Interviewer: The target is eukaryotic translation initiation factor 4E: MPGCDYSLFKDGIEPMWEDEKNKRGGRWLITLNKQQRRSDLDRFWLETLLCLIGESFDDYSDDVCGAVVNVRAKGDKIAIWTTECENREAVTHIGRVYKERLGLPPKMVIGYQSHADTATKSGSTTKNRFVV

The starting nanobody is: QLQLVETGGGLVKPGGSLRLSCVVSGFTNDLYADAWVRQAPGKELEWVSSIISKYGSVYYEDSVKGRFTISTDNAKNTLYLQMSSLKPEDTAVYYCARLEIPKSLYLTIHWGQGTQVTVSS

The two are predicted to dock like this:
Amino acid sequence: MPGCDYSLFKDGIEPMWEDEKNKRGGRWLITLNKQQRRSDLDRFWLETLLCLIGESFDDYSDDVCGAVVNVRAKGDKIAIWTTECENREAVTHIGRVYKERLGLPPKMVIGYQSHADTATKSGSTTKNRFVV
Amino acid sequence: QLQLVETGGGLVKPGGSLRLSCVVSGFTNDLYADAWVRQAPGKELEWVSSIISKYGSVYYEDSVKGRFTISTDNAKNTLYLQMSSLKPEDTAVYYCARLEIPKSLYLTIHWGQGTQVTVSS
């Protein structure tokens, strides 16, 4: 249903970037077109939730804050949020594992955006701090 | 109402094998994941393995990779965990769980009652 948001965050973390655990962090963002709503949205979300619940990111699982899905008429988004965008090793490891768990083609690129950069941008395009 | 019933636990010597089964009955949605979760005495819950059988996604916690195999029989709505090369550290109560994201994308977890696995000389 368009206009809906859902999230799952670790205990004590609010699902907003202003939270102390989120404000220096960012997200690995997955953007889905309208056709992917039927084929991919529910699968990607379930895989994302399994990554969180199963602590699937090895030594870097503590950097994970939560995950968010946004259902919108113009396209859907899924993201894993991490606590510190400057933790290059943690962010890139999480991104590689997440991409593999979603089963995305190796040639497809996904991007990581800091929450601070997203908050200061007008429009829908934010620079990626990392890609995998 | 969804019900999950585990069977197959017991006492086994180190190096032995057991097969756990979890029969799921009741109404369920089209998309779900199944998991095995264990709790050793005095420890927190540990996610052991999960599967999304519709897509063939299978995951294992590092300490059980190569020794445990998760599988399903969708016609019987049954989840399995084949455990081999068992170690004393595998001693725990094993729970099966079904994770659903119904039409609203809201996560619901249904738990079984647990089955005891004891690995001891």
């Amino acid at each position: 249903m368009p206009g809906c948001d859902y999230s799952l965050f670790k205990d004590g973390i609010e699902p907003m970037w202003e939270d102390e655990k989120n404000k220096r962090g960012g997200r690995w963002l997955i953007t889905l077109n309208k056709q992917q709503r039927r084929s991919d949205l529910d699968r990607f979300w379930l895989e994302t939730l399994l990554c969180l619940i199963g602590e699937s990111f090895d030594d870097y699982s503590d950097d994970v804050c939560g995950a968010v899905v946004n259902v919108r008429a113009k396209g859907d988004k899924i993201a894993i949020w991490t606590t510190e965008c400057e933790n290059r090793e943690a962010v890139t490891h999480i991104g590689r594992v997440y991409k593999e768990r979603l089963g995305l083609p190796p040639k497809m690129v996904i991007g990581y955006q800091s929450h601070a950069d997203t908050a200061t941008k007008s429009g829908s395009t934010t620079k990626n701090r990392f890609v995998v | 109402q969804l019900q999950l019933v585990e069977t197959g636990g017991g006492l086994v010597k180190p190096g032995g094998s057991l097969r756990l089964s979890c029969v799921v009955s009741g109404f369920t949605n089209d998309l779900y994941a199944d998991a095995w979760v264990r709790q050793a005495p005095g420890k927190e819950l540990e996610w052991v393995s999960s599967i999304i059988s519709k897509y063939g996604s299978v995951y294992y916690e590092d300490s059980v990779k190569g020794r445990f195999t998760i599988s399903t029989d969708n016609a019987k709505n049954t989840l399995y965990l084949q455990m081999s090369s068992l170690k004393p550290e595998d001693t725990a109560v094993y729970y099966c769980a079904r994770l659903e994201i119904p039409k609203s994308l809201y996560l619901t977890i249904h738990w079984g009652q647990g089955t005891q696995v004891t690995v001891s000389s």

Where do they meet?

Designer: Mainly along a target helix, where hydrophobic W45, L46, L49, L50 and I53 lie beside charged D42, R43 and E47. Numbering is sequential along each chain. All structures and binding outcomes here are computed, with no experiment behind them.

Interviewer: Each variant is compared with the reference, the best design so far. What does Y55D in CDR2 do?

Designer: It gives a large predicted loss. Binder Y55 rests against target R43, whereas the aspartate variant has no reliably modelled binding position. An acid might seem a natural partner for arginine, but the broad aromatic surface probably matters more.

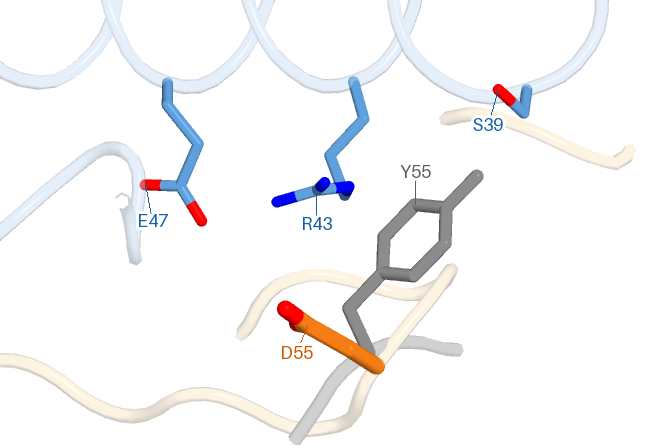
Y55D laid onto the reference pose, with the old side chain gray, the new one orange and target S39, R43 and E47 blue. These views use one predicted model apiece and draw its polar contacts as dashes; a bond that most other predictions lack is treated as absent in the text.

Interviewer: And I101L, in CDR3?

Designer: This variant is a better predicted binder and becomes the reference. Isoleucine touches target D42, W45 and L46. Leucine keeps D42 and W45, while binder S104 gains packing against target Y6. The different branching may let the loop settle more comfortably.

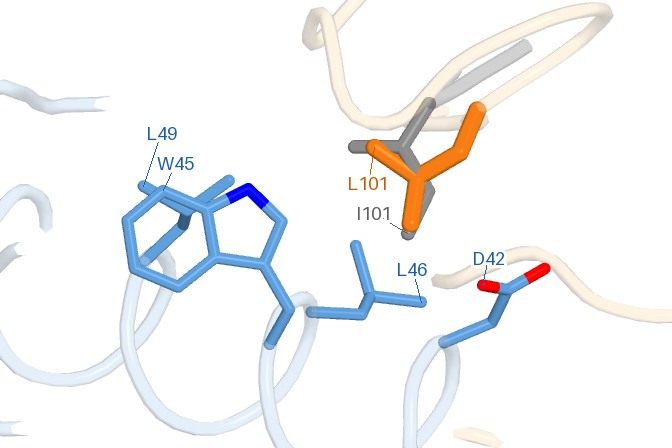
I101L with target D42, W45, L46 and L49.

Interviewer: How does Y55D fare with L101 in place?

Designer: It is again expected to be a much weaker binder. The ring that lies against target R43 is gone, and the nanobody cannot be placed with confidence. The CDR3 change does not compensate.

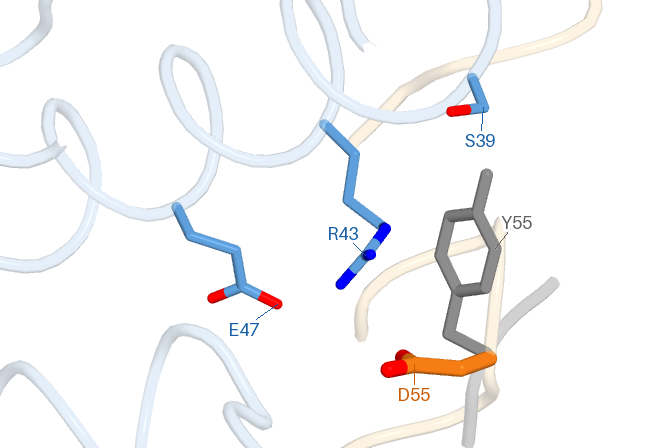
Y55D laid onto the reference pose, with target S39, R43 and E47.

Interviewer: What about L99W in CDR3?

Designer: That is a large predicted loss. Leucine only grazes target L46 and L50, while tryptophan leans on target I53. The new contact does not explain the result, though the bulky ring may be hard to accommodate.

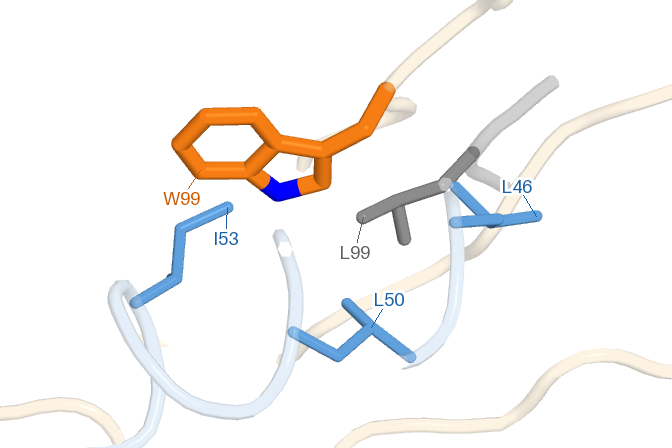
L99W with target L46, L50 and I53.

Interviewer: What happens with I52Y in CDR2?

Designer: It makes a poorer predicted binder. Tyrosine keeps isoleucine's contacts with target L46, E47 and L50 and also reaches R43. However, binder L31 loses target L46, and binder S104 loses its packing on target Y6. The larger side chain seems to disturb the fit elsewhere.

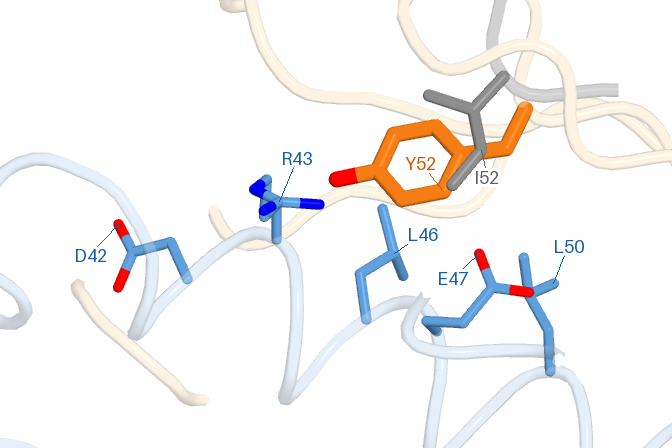
I52Y with target D42, R43, L46, E47 and L50.

Interviewer: And L107D, in CDR3?

Designer: The variant is expected to be a weaker binder. Leucine sits against target L49, but aspartate finds no lasting partner. Other contacts rearrange: binder L99 gains target L49, for example, while binder Y59 loses a hydrogen bond to the backbone of target R101. A charge probably suits this hydrophobic spot poorly.

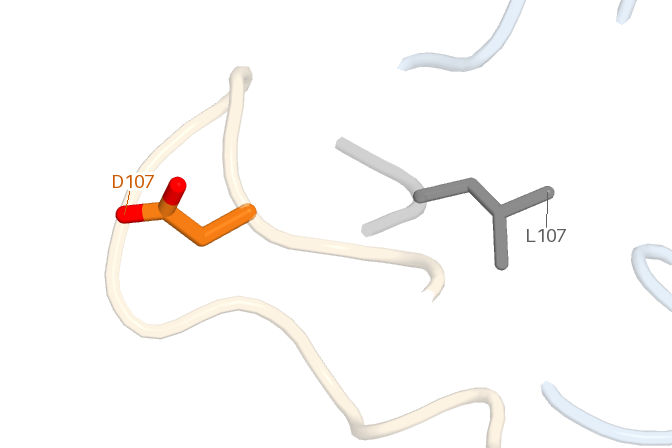
L107D, with the reference binder laid onto the variant's pose.

Interviewer: What does V58I in CDR2 do?

Designer: It brings a predicted gain and joins I101L in the reference. Neither valine nor isoleucine makes steady contact with the target here, so the contacts leave the gain unexplained.

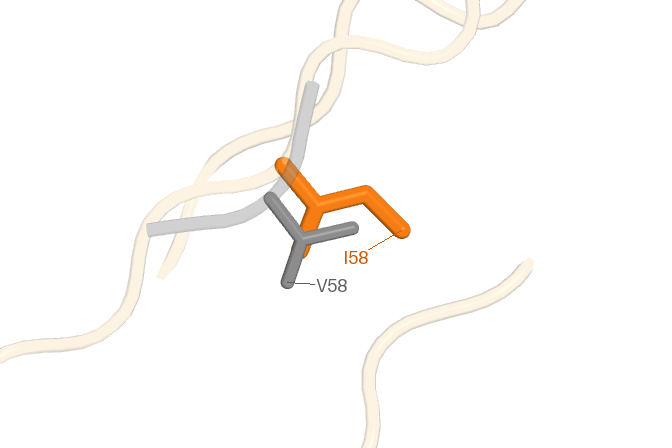
A close-up of V58I in the binder.

Interviewer: And next door, Y59R?

Designer: This is expected to be a stronger binder, and the replacement is carried forward. Tyrosine lies against target R101. Arginine keeps that contact, hydrogen bonds to the same residue's backbone and forms a salt bridge with target E47, so its length and positive charge both appear useful.

The framework shifts too. Binder V37 meets target I53 in place of binder W47, binder E44 rests on target E55, and binder L45 forms a backbone-to-backbone hydrogen bond with E55. Binder D62 is no longer near the like charge of target D58, although binder L101 loses target D42.

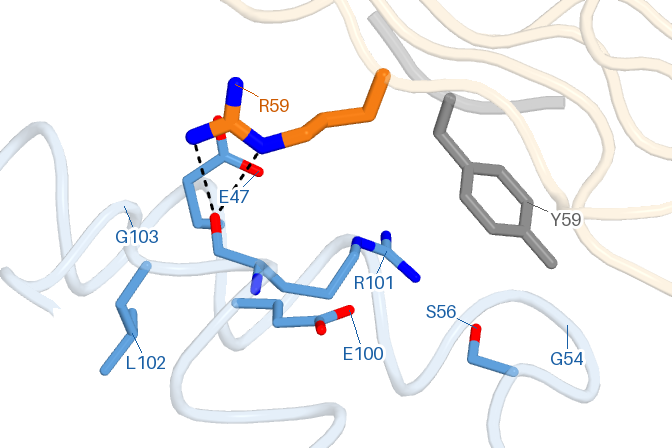
Y59R with target E47, R101 and neighboring residues.

Interviewer: What about L105R in CDR3?

Designer: Predicted binding is essentially unchanged, and the reference keeps leucine. L105 nestles among target Y6, L41, D42, W45 and V69, with a backbone hydrogen bond to W45. Arginine merely brushes target M1 and Y6. The contacts do not explain why losing so much costs so little.

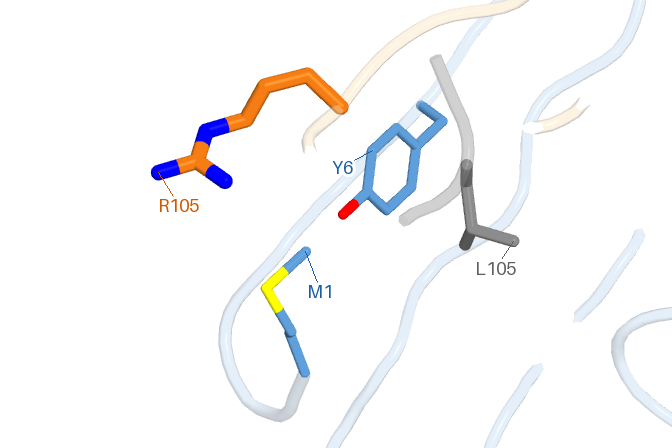
L105R with target M1 and Y6, the reference binder laid onto the variant's pose.

Interviewer: How does Y32A in CDR1 fare?

Designer: It is a far poorer predicted binder. Both side chains only skim target L46. Yet with alanine, the framework contacts of binder V37, E44 and L45 with target I53 and E55 disappear, even as binder L101 regains target D42. The tyrosine may support the loop shape that positions the nanobody.

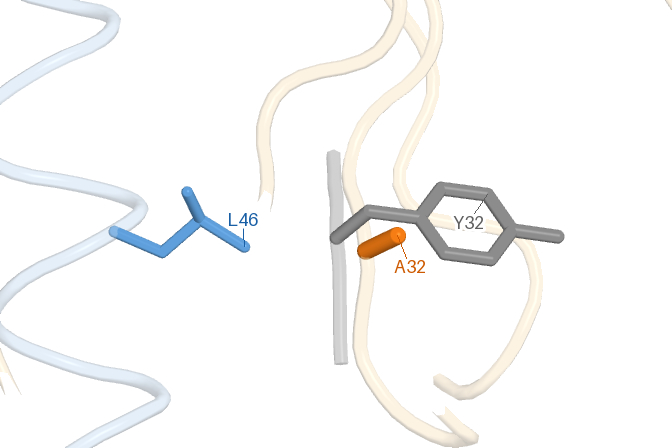
Y32A with target L46.

Interviewer: And A33R, in the same loop?

Designer: A large predicted loss follows. Alanine fits against target L46 and L50, and with arginine no dependable pose emerges. A long, charged side chain probably has no room against those leucines.

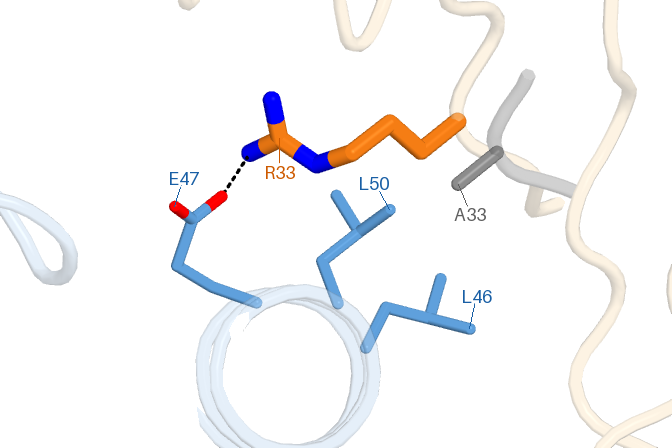
A33R with target L46, E47 and L50.

Interviewer: Back in CDR3, what does L107M do?

Designer: It leaves predicted binding about level, so leucine stays. Methionine keeps the contact with target L49 and extends to L8, while binder S104 and I109 gain packing on target Y6 and I53, respectively. Taken with L107D, this suggests that hydrophobic character matters here more than extra reach.

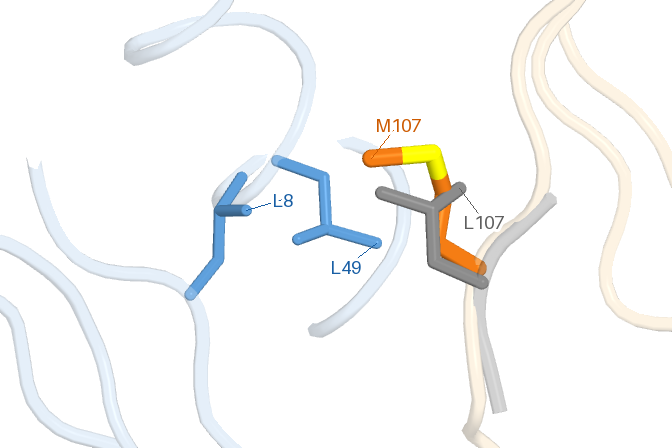
L107M with target L8 and L49.

Interviewer: What about the adjacent replacement, Y106G?

Designer: That variant is expected to be a much weaker binder. Tyrosine presses against target Y6, which glycine hardly reaches. Binder V37, E44 and L45 lose their contacts, binder W47 returns to target I53, and binder R59 comes near the like charge of target R101. Both the missing ring and a more flexible loop could contribute.

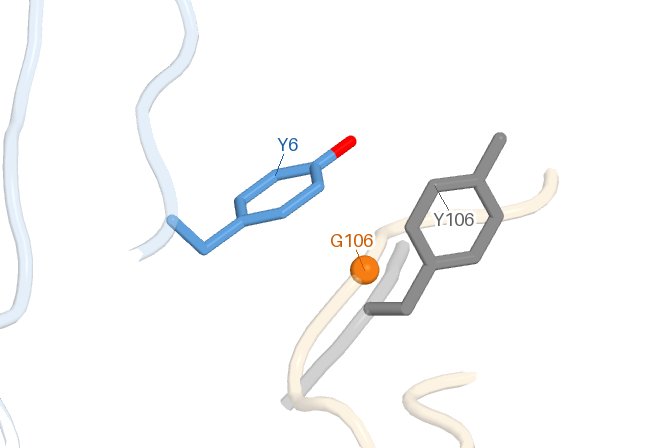
Y106G with target Y6.

Interviewer: How does A33W in CDR1 compare with the reference?

Designer: It is a far poorer predicted binder. Alanine's close fit against target L46 and L50 gives way to a complex that cannot be modelled confidently. Since largely hydrophobic tryptophan fares as badly as arginine, size is the likely shared problem.

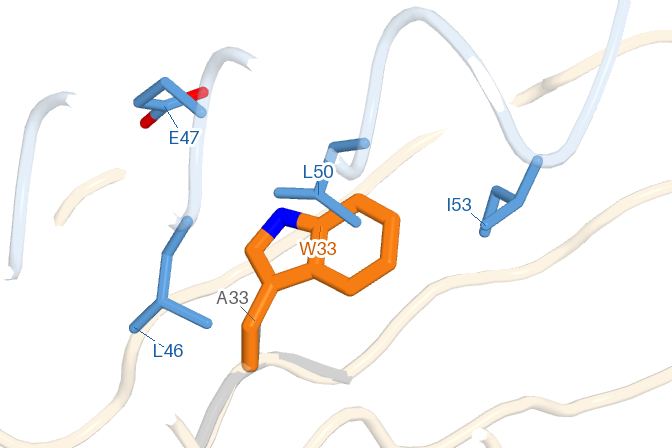
A33W laid onto the reference pose, with target L46, E47, L50 and I53.

Interviewer: And R59N in CDR2?

Designer: The predicted loss is large. Asparagine still touches and hydrogen bonds to target R101, but the salt bridge to target E47 is gone. The contacts of binder V37, E44 and L45 also vanish, and binder D62 again approaches target D58. A short, neutral side chain apparently cannot stand in for arginine.

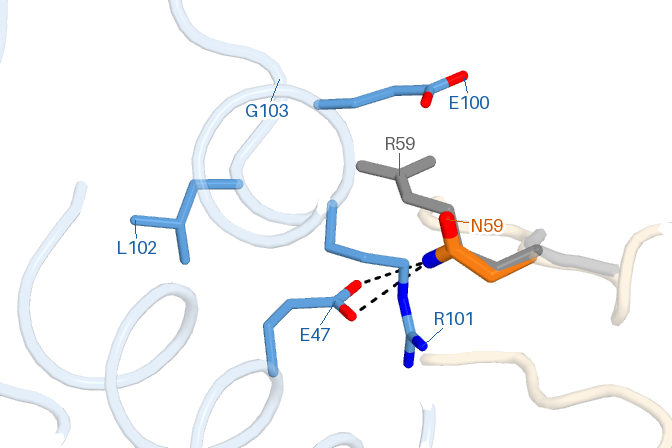
R59N with target E47, E100, R101, L102 and G103.

Interviewer: Which design ranks best overall?

Designer: The one carrying V58I, Y59R and I101L. It is a far better predicted binder than the start, with a confidently modelled interface. Its sequence is: QLQLVETGGGLVKPGGSLRLSCVVSGFTNDLYADAWVRQAPGKELEWVSSIISKYGSIRYEDSVKGRFTISTDNAKNTLYLQMSSLKPEDTAVYYCARLELPKSLYLTIHWGQGTQVTVSS

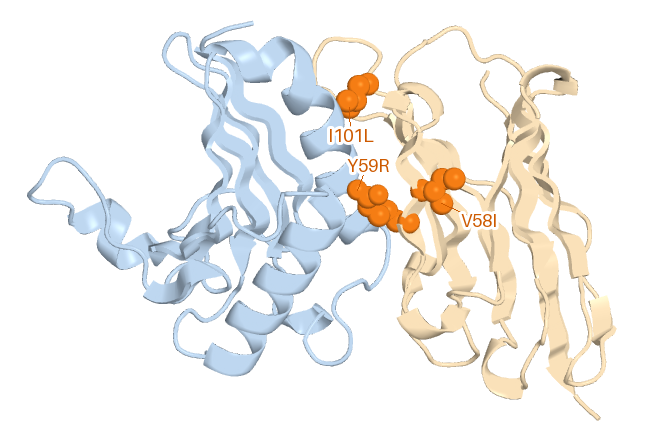
The whole final complex, with the target pale blue, the binder pale orange and the side chains that differ from the start as orange spheres.

Interviewer: So what does this target want from a binder?

Designer: The predictions favor closely fitting hydrophobic side chains over the target helix from W45 to I53. On the binder, that means a small alanine at 33, isoleucine at 52, leucines at 99 and 101, and leucine or methionine at 107. Around that core, they favor binder Y55 against target R43, binder Y106 against target Y6, and binder R59 bridging to target E47, accompanied by framework contacts with target I53 and E55.

Binder Y32 and I58 are preferred despite little or no direct contact, whereas the well-packed L105 tolerates arginine. The predictions argue against extra bulk at binder positions 33, 52 and 99, aspartate at 55 or 107, removing the rings at 32 or 106, and trading arginine at 59 for a short, neutral side chain.